# Side-chain swaps in a nanobody against a Brachyspira sensor histidine kinase

The target is a sensor histidine kinase from Brachyspira, possibly a single domain of it.

Target sequence: MLIILTKNSFFIIEKPVRIYKASINGTLIKNYNLIIEDDQRHKFFILSSDCLDTIDRGYITICDRIKWNIKSKSPDPFIDFTNYEEGKQ

Starting nanobody, numbered sequentially along the chain: QVQLVETGGGLVQAGGSLRLSCAASGNISSIYAMGWFRQAPGKQRELVAAILRRGRANYADSVKGRFTISRDNTKGSVYLQMNSLKPEDTAVYYCAAMVLTDDGYFPSYWGRGTQVTVSS

Modelled complex:
């Protein structure tokens, strides 16, 4: 389970199964999304930025948290992204 | 669209109790999860408690055993019973909703907040 707080949103994701980056094709302004998909095929748009490096840092943060939680006796579901720069969501 | 209005905040002595209420209006059938967040002056907003449509509750460690979240899915209301209050619980408390849209997105909606002040 992940509980994610962004500057303007929050997400509760019981069973995340896929984390990926996506872009919107054909727009004049490139925008990148960090997306989590759960076991029910719900898509959670966690970060949206015109800066791919911001999306990459968010992706690594989530992946590292999941790796930590697998090994830990006291897993921490909380991820604080309130300091991240947000694009249009 | 969803609008959220918090009530029940106020001034209370340490060791006391308060019950916060959040009334939702608009497209309340689209609410996927609801929760309470708080922000003290000079601090980042933090999770207090959250509850899924299926009624599973999650709590910040700092409030476990003292606070209880509950919801009425038919009314789109969420409640926070706060017991054994401490001065460090002093903050603006925000109700929030995670909504599932027809397009498959999960936007968040926030209330304006209610002040809770716990005096020694």
């Amino acid at each position: 389970m992940l509980i994610i707080l962004t500057k303007n949103s929050f997400f509760i994701i019981e069973k995340p199964v896929r984390i990926y980056k996506a872009s919107i094709n054909g727009t004049l302004i490139k925008n990148y999304n960090l997306i989590i998909e759960d076991d029910q095929r719900h898509k959670f748009f966690i970060l949206s930025s015109d800066c791919l490096d911001t999306i990459d840092r968010g992706y690594i943060t989530i992946c590292d948290r999941i790796k930590w939680n697998i090994k830990s006796k006291s897993p921490d579901p909380f991820i604080d992204f309130t300091n991240y720069e947000e694009g249009k969501q | 669209q969803v609008q959220l209005v918090e009530t029940g905040g106020g001034l209370v002595q340490a060791g006391g109790s308060l019950r916060l209420s959040c009334a939702a209006s608009g497209n309340i059938s689209s609410i996927y999860a609801m929760g309470w967040f708080r922000q003290a002056p000079g601090k980042q907003r933090e999770l207090v408690a959250a509850i899924l449509r299926r009624g599973r509750a999650n709590y910040a460690d700092s409030v476990k055993g003292r606070f209880t979240i509950s919801r009425d899915n038919t009314k789109g209301s969420v409640y926070l019973q706060m017991n054994s209050l401490k001065p460090e619980d002093t903050a603006v408390y925000y109700c929030a909703a995670m909504v599932l849209t027809d397009d498959g997105y999960f936007p968040s909606y926030w209330g304006r907040g209610t002040q809770v002040t716990v005096s020694s």

All structures here are predicted, and every verdict on binding is computed from them rather than measured.

## The CDRs at target His42 and Phe10

Step 1 changes the binder's Tyr32 to Thr in CDR1 and Arg54 to Asn in CDR2. The tyrosine rests against target His42, and the arginine grazes target Gln40. The pair is predicted to be harmless but no help, so the starting design remains the incumbent, the best so far. Thr32 has no stable partner and Asn54 brushes target Glu14, while binder Met98 reaches target Phe44. The old contacts appear dispensable.

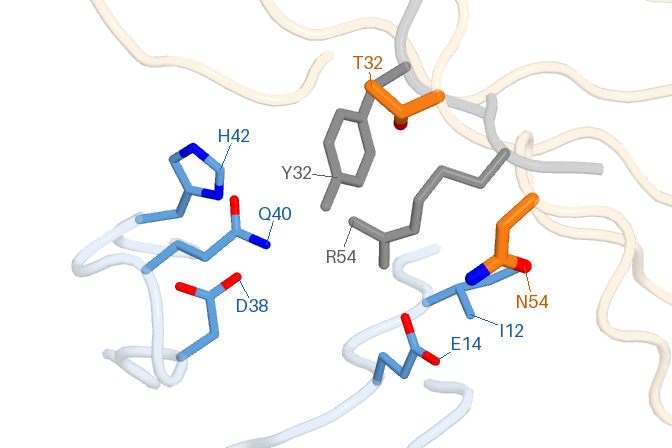
Tyr32 to Thr and Arg54 to Asn near target Glu14, Gln40 and His42, with old side chains gray, new ones orange and target residues blue. Only one of the repeated predictions is pictured each time, with dashes for its possible hydrogen bonds; the text counts only contacts that most of the models share.

Step 2 swaps Ser108 to Pro in CDR3, where the serine lies against target Ser9 and hydrogen-bonds to the backbone of target Phe10. Predicted affinity is much lower, and the swap is dropped. The model cannot place the variant reliably. Proline has no hydroxyl and constrains the backbone, and either could disturb this contact.

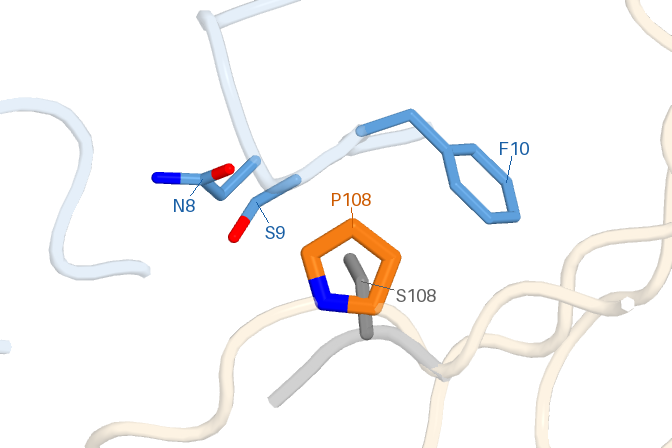
Ser108 to Pro, overlaid on the incumbent's pose, beside target Asn8, Ser9 and Phe10.

Step 3 combines Met98 to Asn with Ser108 to Ala. The CDR3 methionine covers target Phe10, Phe11 and Ile12, and the serine bonds to the Phe10 backbone. The modelled interaction gets weaker, and neither swap is kept. Asn98 touches only Phe10, bonding to its backbone. Ala108 contacts Ser9 and Phe10 and bonds to Ser9 through its own backbone, and binder Ala33 meets Ile12. These contacts may not repay the lost nonpolar cover and hydroxyl.

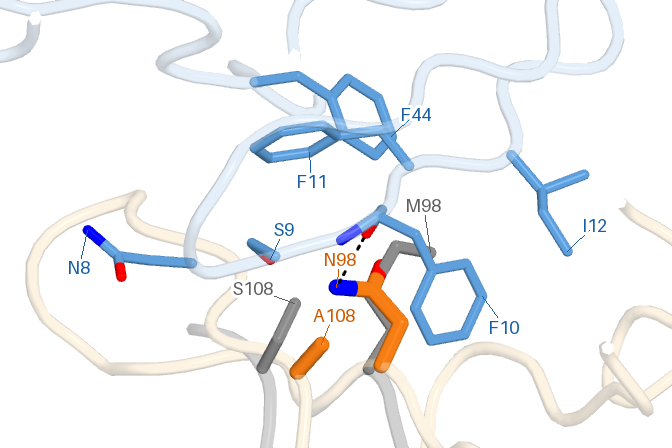
Met98 to Asn and Ser108 to Ala along target Ser9, Phe10, Phe11 and Ile12.

Step 4 pairs Phe106 to Tyr with Ser108 to Tyr. Phe106, also in CDR3, nestles among target Phe11, His42, Lys43 and Phe44, while Ser108 sits at target Ser9 and Phe10. By the model, this variant is far less likely to bind, and the incumbent stays. No dependable pose emerges. Both side chains grow, so crowding at either site is plausible.

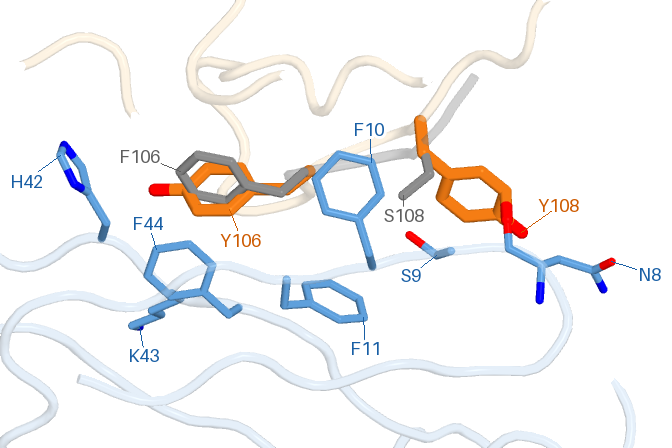
Phe106 to Tyr and Ser108 to Tyr near target Ser9, Phe10, Phe11, His42 and Phe44.

Step 5 tries Phe106 to Tyr with Ser108 to His, replacing the same contacts. The swaps are predicted to be very harmful and are discarded. The binder's placement is again uncertain. A ring may be too large at position 108, although the Tyr106 shared with step 4 could equally explain both results.

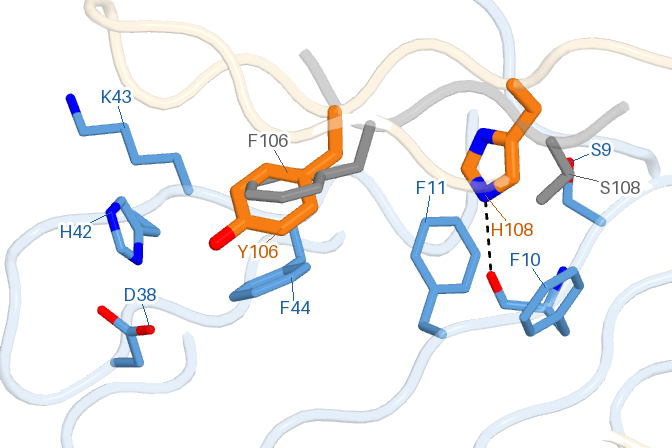
Phe106 to Tyr and Ser108 to His near target Phe10, Phe11, His42 and Lys43.

## CDR2 and the target's N-terminal residues

Step 6 changes Leu52 to Phe and Asn58 to Met, both in CDR2. The leucine touches target Ile12 and Glu14, and the asparagine touches target Met1 and Ile3. Predicted affinity is lower, so the incumbent stands. Phe52 keeps the old partners and adds Met1, while Met58 keeps those of the asparagine. The contacts do not explain the decline.

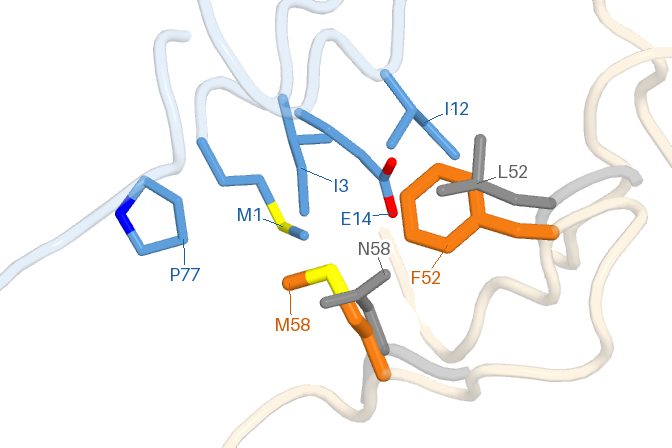
Leu52 to Phe and Asn58 to Met facing target Met1, Ile3, Ile12 and Glu14.

Step 7 makes Asn58 to Phe, beside target Met1 and Ile3, and Ser108 to Thr, at the bond to the target's Phe10 backbone. The modelled interaction gets stronger, and this design becomes the incumbent. Phe58 lies against target Ile3 and Pro77. Thr108 preserves the bond and presses on both Ser9 and Phe10. Binder Arg56 loses its salt bridge to target Glu14, and framework Trp110 loses contact with target Leu5 and Phe10. A ring on a nonpolar patch and an added methyl beside the hydroxyl could each help, but their effects cannot be separated.

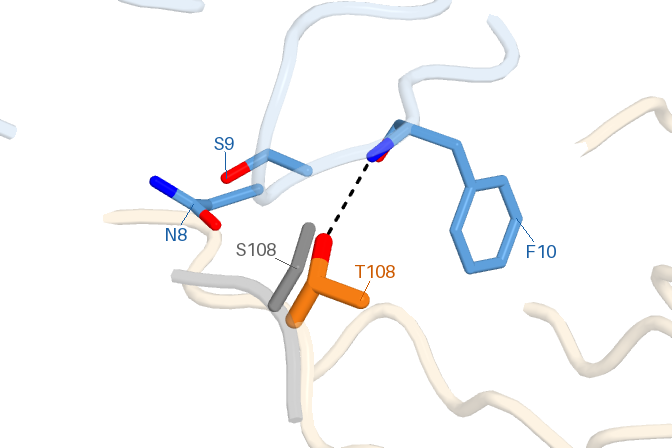
Ser108 to Thr beside target Asn8, Ser9 and Phe10.

## Around target Phe10 and Phe11

Step 8 swaps Ala96 to Met and Phe106 to Leu. In the incumbent, the CDR3 alanine touches target Phe10, and Phe106 touches target Phe11, His42 and Phe44. Predicted affinity is far lower, and both swaps are rejected. Met96 still meets Phe10. Leu106 retains His42 and Phe44 but not Phe11, and both it and binder Gly104 form backbone-to-backbone hydrogen bonds with target Lys43. The missing ring or the extra bulk at 96 may outweigh those bonds.

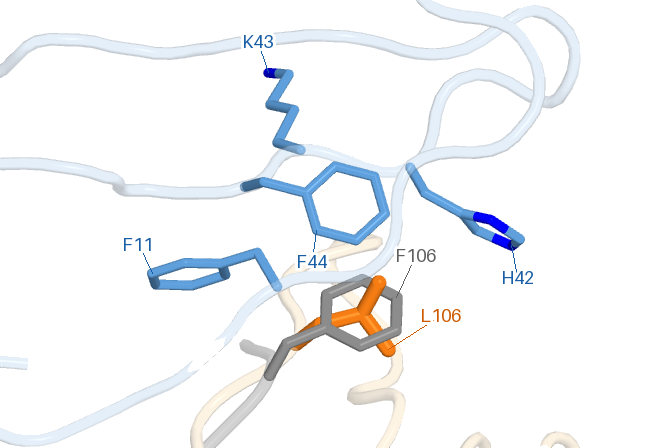
Phe106 to Leu among target Phe11, His42, Lys43 and Phe44.

Step 9 brings Gly35 to Val in CDR1 together with Arg54 to Leu. The glycine just reaches target Phe10, and the arginine now forms a salt bridge with target Glu14. The variant is much less likely to bind, by the model, and is set aside. Val35 contacts Phe10, and Leu54 finds no lasting partner. Binder Arg56 takes over the salt bridge, but Phe58 leaves target Ile3 and Trp110 no longer rests on target Asn8. Since Arg54 was expendable in step 1, though on an earlier design, the valine wedging the surfaces apart is a tentative explanation.

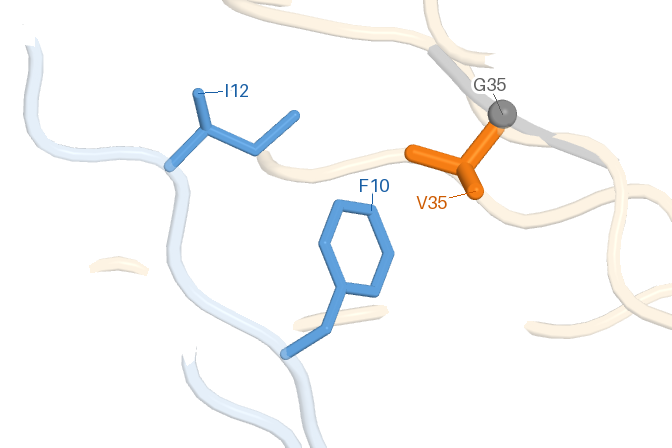
Gly35 to Val near target Phe10 and Ile12.

Step 10 tests Phe58 to Ser and Ala96 to Asn, replacing the ring against target Ile3 and Pro77 and the methyl against target Phe10. The modelled interaction gets much weaker, so neither carries forward. The prediction settles on no convincing complex. Both swaps put polar groups against nonpolar surfaces, which may be the cost.

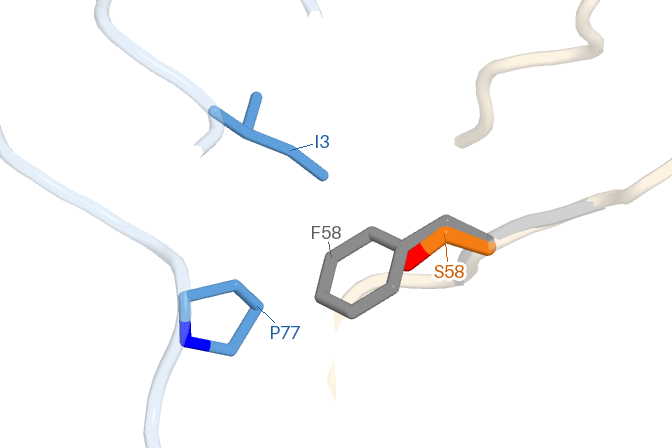
Phe58 to Ser, overlaid on the incumbent's pose, beside target Ile3 and Pro77.

Step 11 is the single swap Gly35 to Lys, at the binder's faint contact with target Phe10. It is predicted to be strongly harmful and is not retained. The model gives no trustworthy arrangement of the chains. Together with the valine result, this suggests little room for a side chain here, and lysine would also bury a charge.

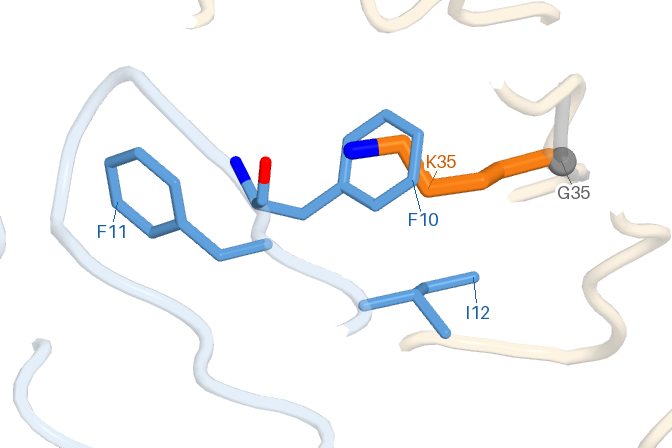
Gly35 to Lys, overlaid on the incumbent's pose, near target Phe10, Phe11 and Ile12.

Step 12 changes only Met98 to Gln. The methionine here spans target Phe10, Phe11, Ile12 and Phe44. Predicted affinity falls sharply, and the methionine stays. Gln98 touches Phe10 and Phe11 and bonds to the Ile12 backbone, but misses Phe44. Binder Arg45 gains a bond to the backbone of target Lys7, and Leu100 meets target His42. Glutamine is close to methionine in size, so its polarity probably suits this hydrophobic site poorly.

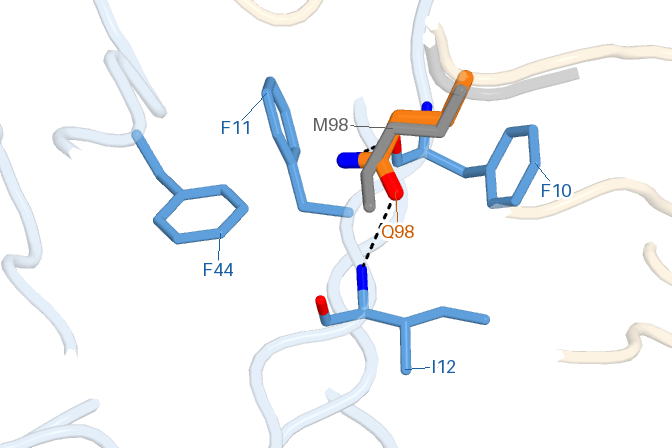
Met98 to Gln against target Phe10, Phe11, Ile12 and Phe44.

Step 13 swaps Phe106 to Ile, replacing the ring that contacts target Phe11, His42 and Phe44. By the model, binding becomes far less likely, and the incumbent holds. Like leucine in step 8, isoleucine keeps His42 and Phe44 but loses Phe11. Hydrophobicity alone seems insufficient, and the reach and flat face of phenylalanine probably matter.

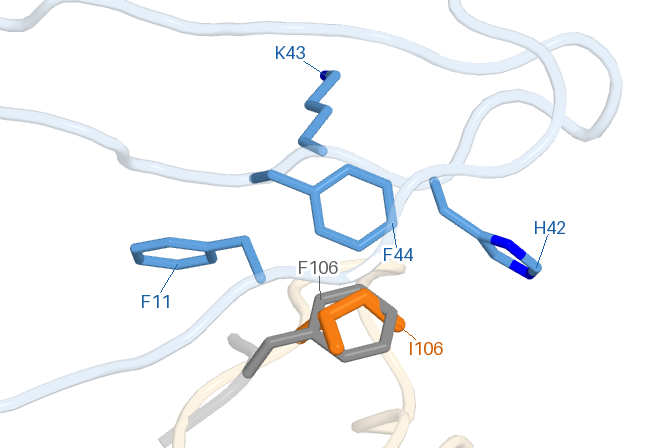
Phe106 to Ile among target Phe11, His42, Lys43 and Phe44.

## Centre and rim of the interface

Step 14 joins Ala33 to Leu in CDR1 with Tyr105 to Trp in CDR3. The alanine skims target Phe10 and Ile12, and the tyrosine leans on target Phe45. The modelled interaction becomes far weaker, and the pair is dropped. No pose is well supported. Leucine may overfill the space beside Phe10, but the larger ring at 105 could also be responsible.

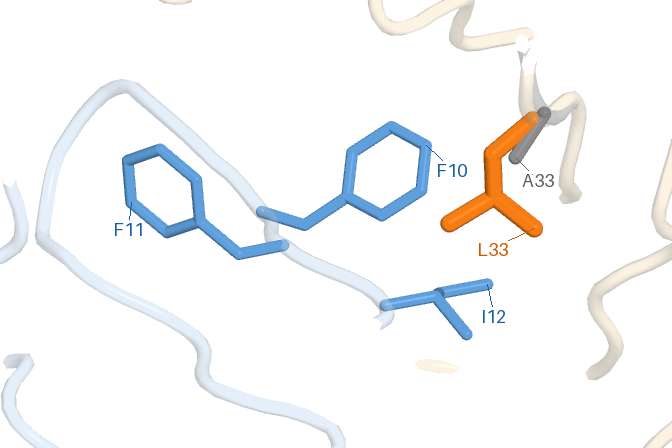
Ala33 to Leu, overlaid on the incumbent's pose, near target Phe10, Phe11 and Ile12.

Step 15 makes Tyr32 to Lys and Tyr105 to Lys. Tyr32 only brushes target Ile12, Asp38 and His42 in this design, and Tyr105 touches target Phe45. Predicted affinity is higher, and both lysines enter the incumbent. Lys32 has no consistent partner, Lys105 lies against target Gln89, and binder Trp110 regains target Leu5. Flexible, charged side chains may suit these peripheral sites, but the contacts give no clear reason for the gain.

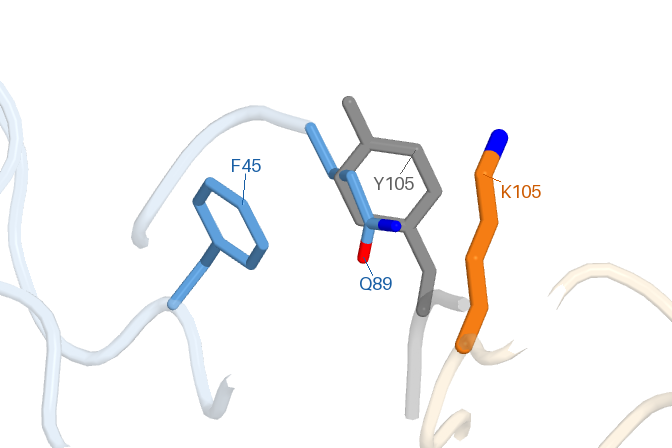
Tyr105 to Lys near target Phe45 and Gln89.

Step 16 changes Ala97 to Val and Thr108 to Leu in CDR3. The alanine has a marginal contact with target Phe10, while the threonine touches Ser9 and Phe10 and bonds to the latter's backbone. The combination is predicted to be severely harmful, leaving the incumbent in place. The variant's position on the target is unresolved. Leucine adds bulk and removes the hydroxyl, consistent with earlier losses at 108, though valine may contribute.

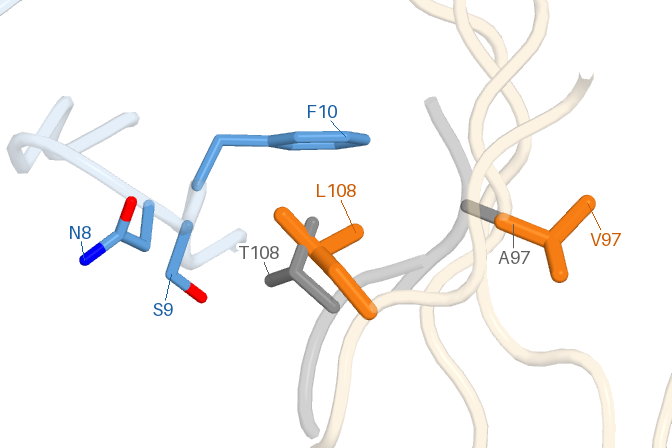
Thr108 to Leu and Ala97 to Val beside target Asn8, Ser9 and Phe10.

Step 17 swaps Ala50 to Leu in CDR2, where the alanine only just reaches target Ile3 and Ile12. This variant is more likely to bind, by the model, and becomes the incumbent. Leu50 fits against target Ile3 and Phe10. Binder Leu47 gains target Leu5 and Phe58 gains target Phe78, while Leu52 loses target Glu14 and Trp110 loses Leu5. The lone swap earns the credit, probably by filling a hydrophobic gap.

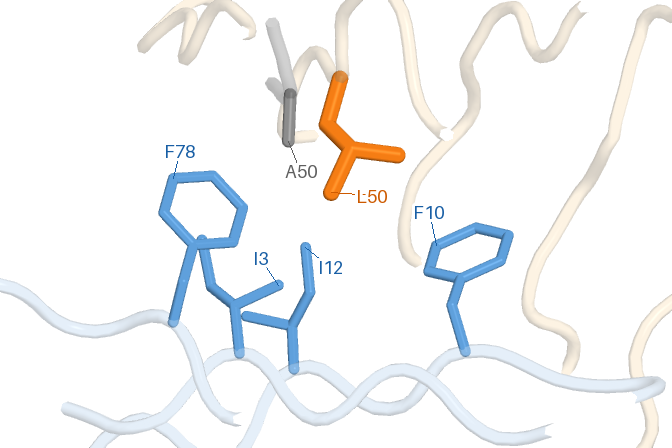
Ala50 to Leu among target Ile3, Phe10, Ile12 and Phe78.

Step 18 combines Met98 to Arg with Thr108 to Pro. The methionine covers target Phe10, Phe11 and Ile12, and the threonine sits against target Ser9 and Phe10, bonded to the Phe10 backbone. Predicted affinity is much lower, and neither swap survives. Both new residues touch only Phe10, with Arg98 bonding to its backbone. Binder Phe106 loses target Phe11 and His42, and the salt bridge from Arg54 to target Glu14 breaks. A charge at a hydrophobic site and the missing hydroxyl are both plausible causes.

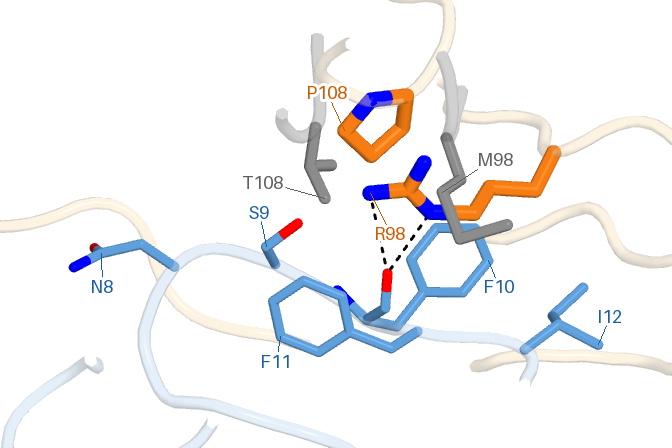
Met98 to Arg and Thr108 to Pro along target Ser9, Phe10, Phe11 and Ile12.

Step 19 tries Leu100 to Arg and Lys105 to Tyr in CDR3. The leucine grazes target His42, and the lysine touches target Gln89. The modelled interaction is essentially unchanged, so the incumbent is retained. Arg100 lies against His42 and hydrogen-bonds to it, and Tyr105 returns to target Phe45. These sites may be tolerant, or the two effects may cancel.

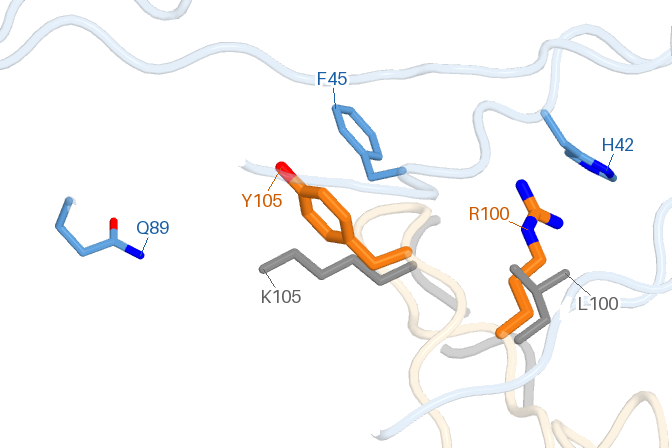
Lys105 to Tyr and Leu100 to Arg near target His42, Phe45 and Gln89.

## The resulting interface

The best design overall comes from step 17 and carries Tyr32 to Lys, Ala50 to Leu, Asn58 to Phe, Tyr105 to Lys and Ser108 to Thr. Its predicted affinity is far higher than that of the start, and the model is confident in its interface.

Final nanobody: QVQLVETGGGLVQAGGSLRLSCAASGNISSIKAMGWFRQAPGKQRELVALILRRGRAFYADSVKGRFTISRDNTKGSVYLQMNSLKPEDTAVYYCAAMVLTDDGKFPTYWGRGTQVTVSS

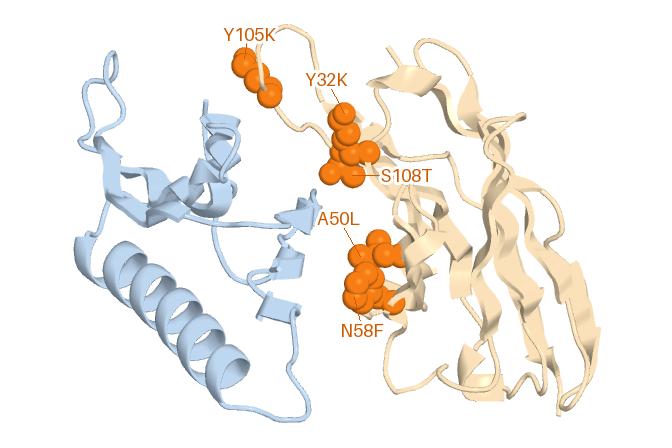
The whole final complex, with the target pale blue, the binder pale orange and side chains that differ from the start as orange spheres.

The predictions favor close nonpolar cover of the target's strands, centred on Phe10. On the binder, this means Met98 across target Phe10, Phe11 and Ile12, Phe106 against Phe11, His42 and Phe44, and Leu50 against Ile3 and Phe10. Phe58 extends the cover to target Met1, Ile3, Pro77 and Phe78, supported by framework Phe37 and Leu47 at target Leu5, though only Leu50 is shown to help on its own.

The favored polar contact is a small hydroxyl side chain at binder position 108, Thr or Ser, bonded to the target's Phe10 backbone. The best design also links Trp110 to the backbone of target Asn8 and Arg54 to target Glu14. Binder positions 32 and 105 accept lysine and appear more forgiving than the centre.

The predictions argue against polar or charged residues at binder position 98, even when they add hydrogen bonds, against aliphatic replacements for Phe106, and against proline at 108. They also favor keeping Gly35 and, on evidence from paired swaps only, avoiding bulk at 108 and leaving Ala33, Ala96 and Ala97 small, since target Phe10 seems to leave little space above them.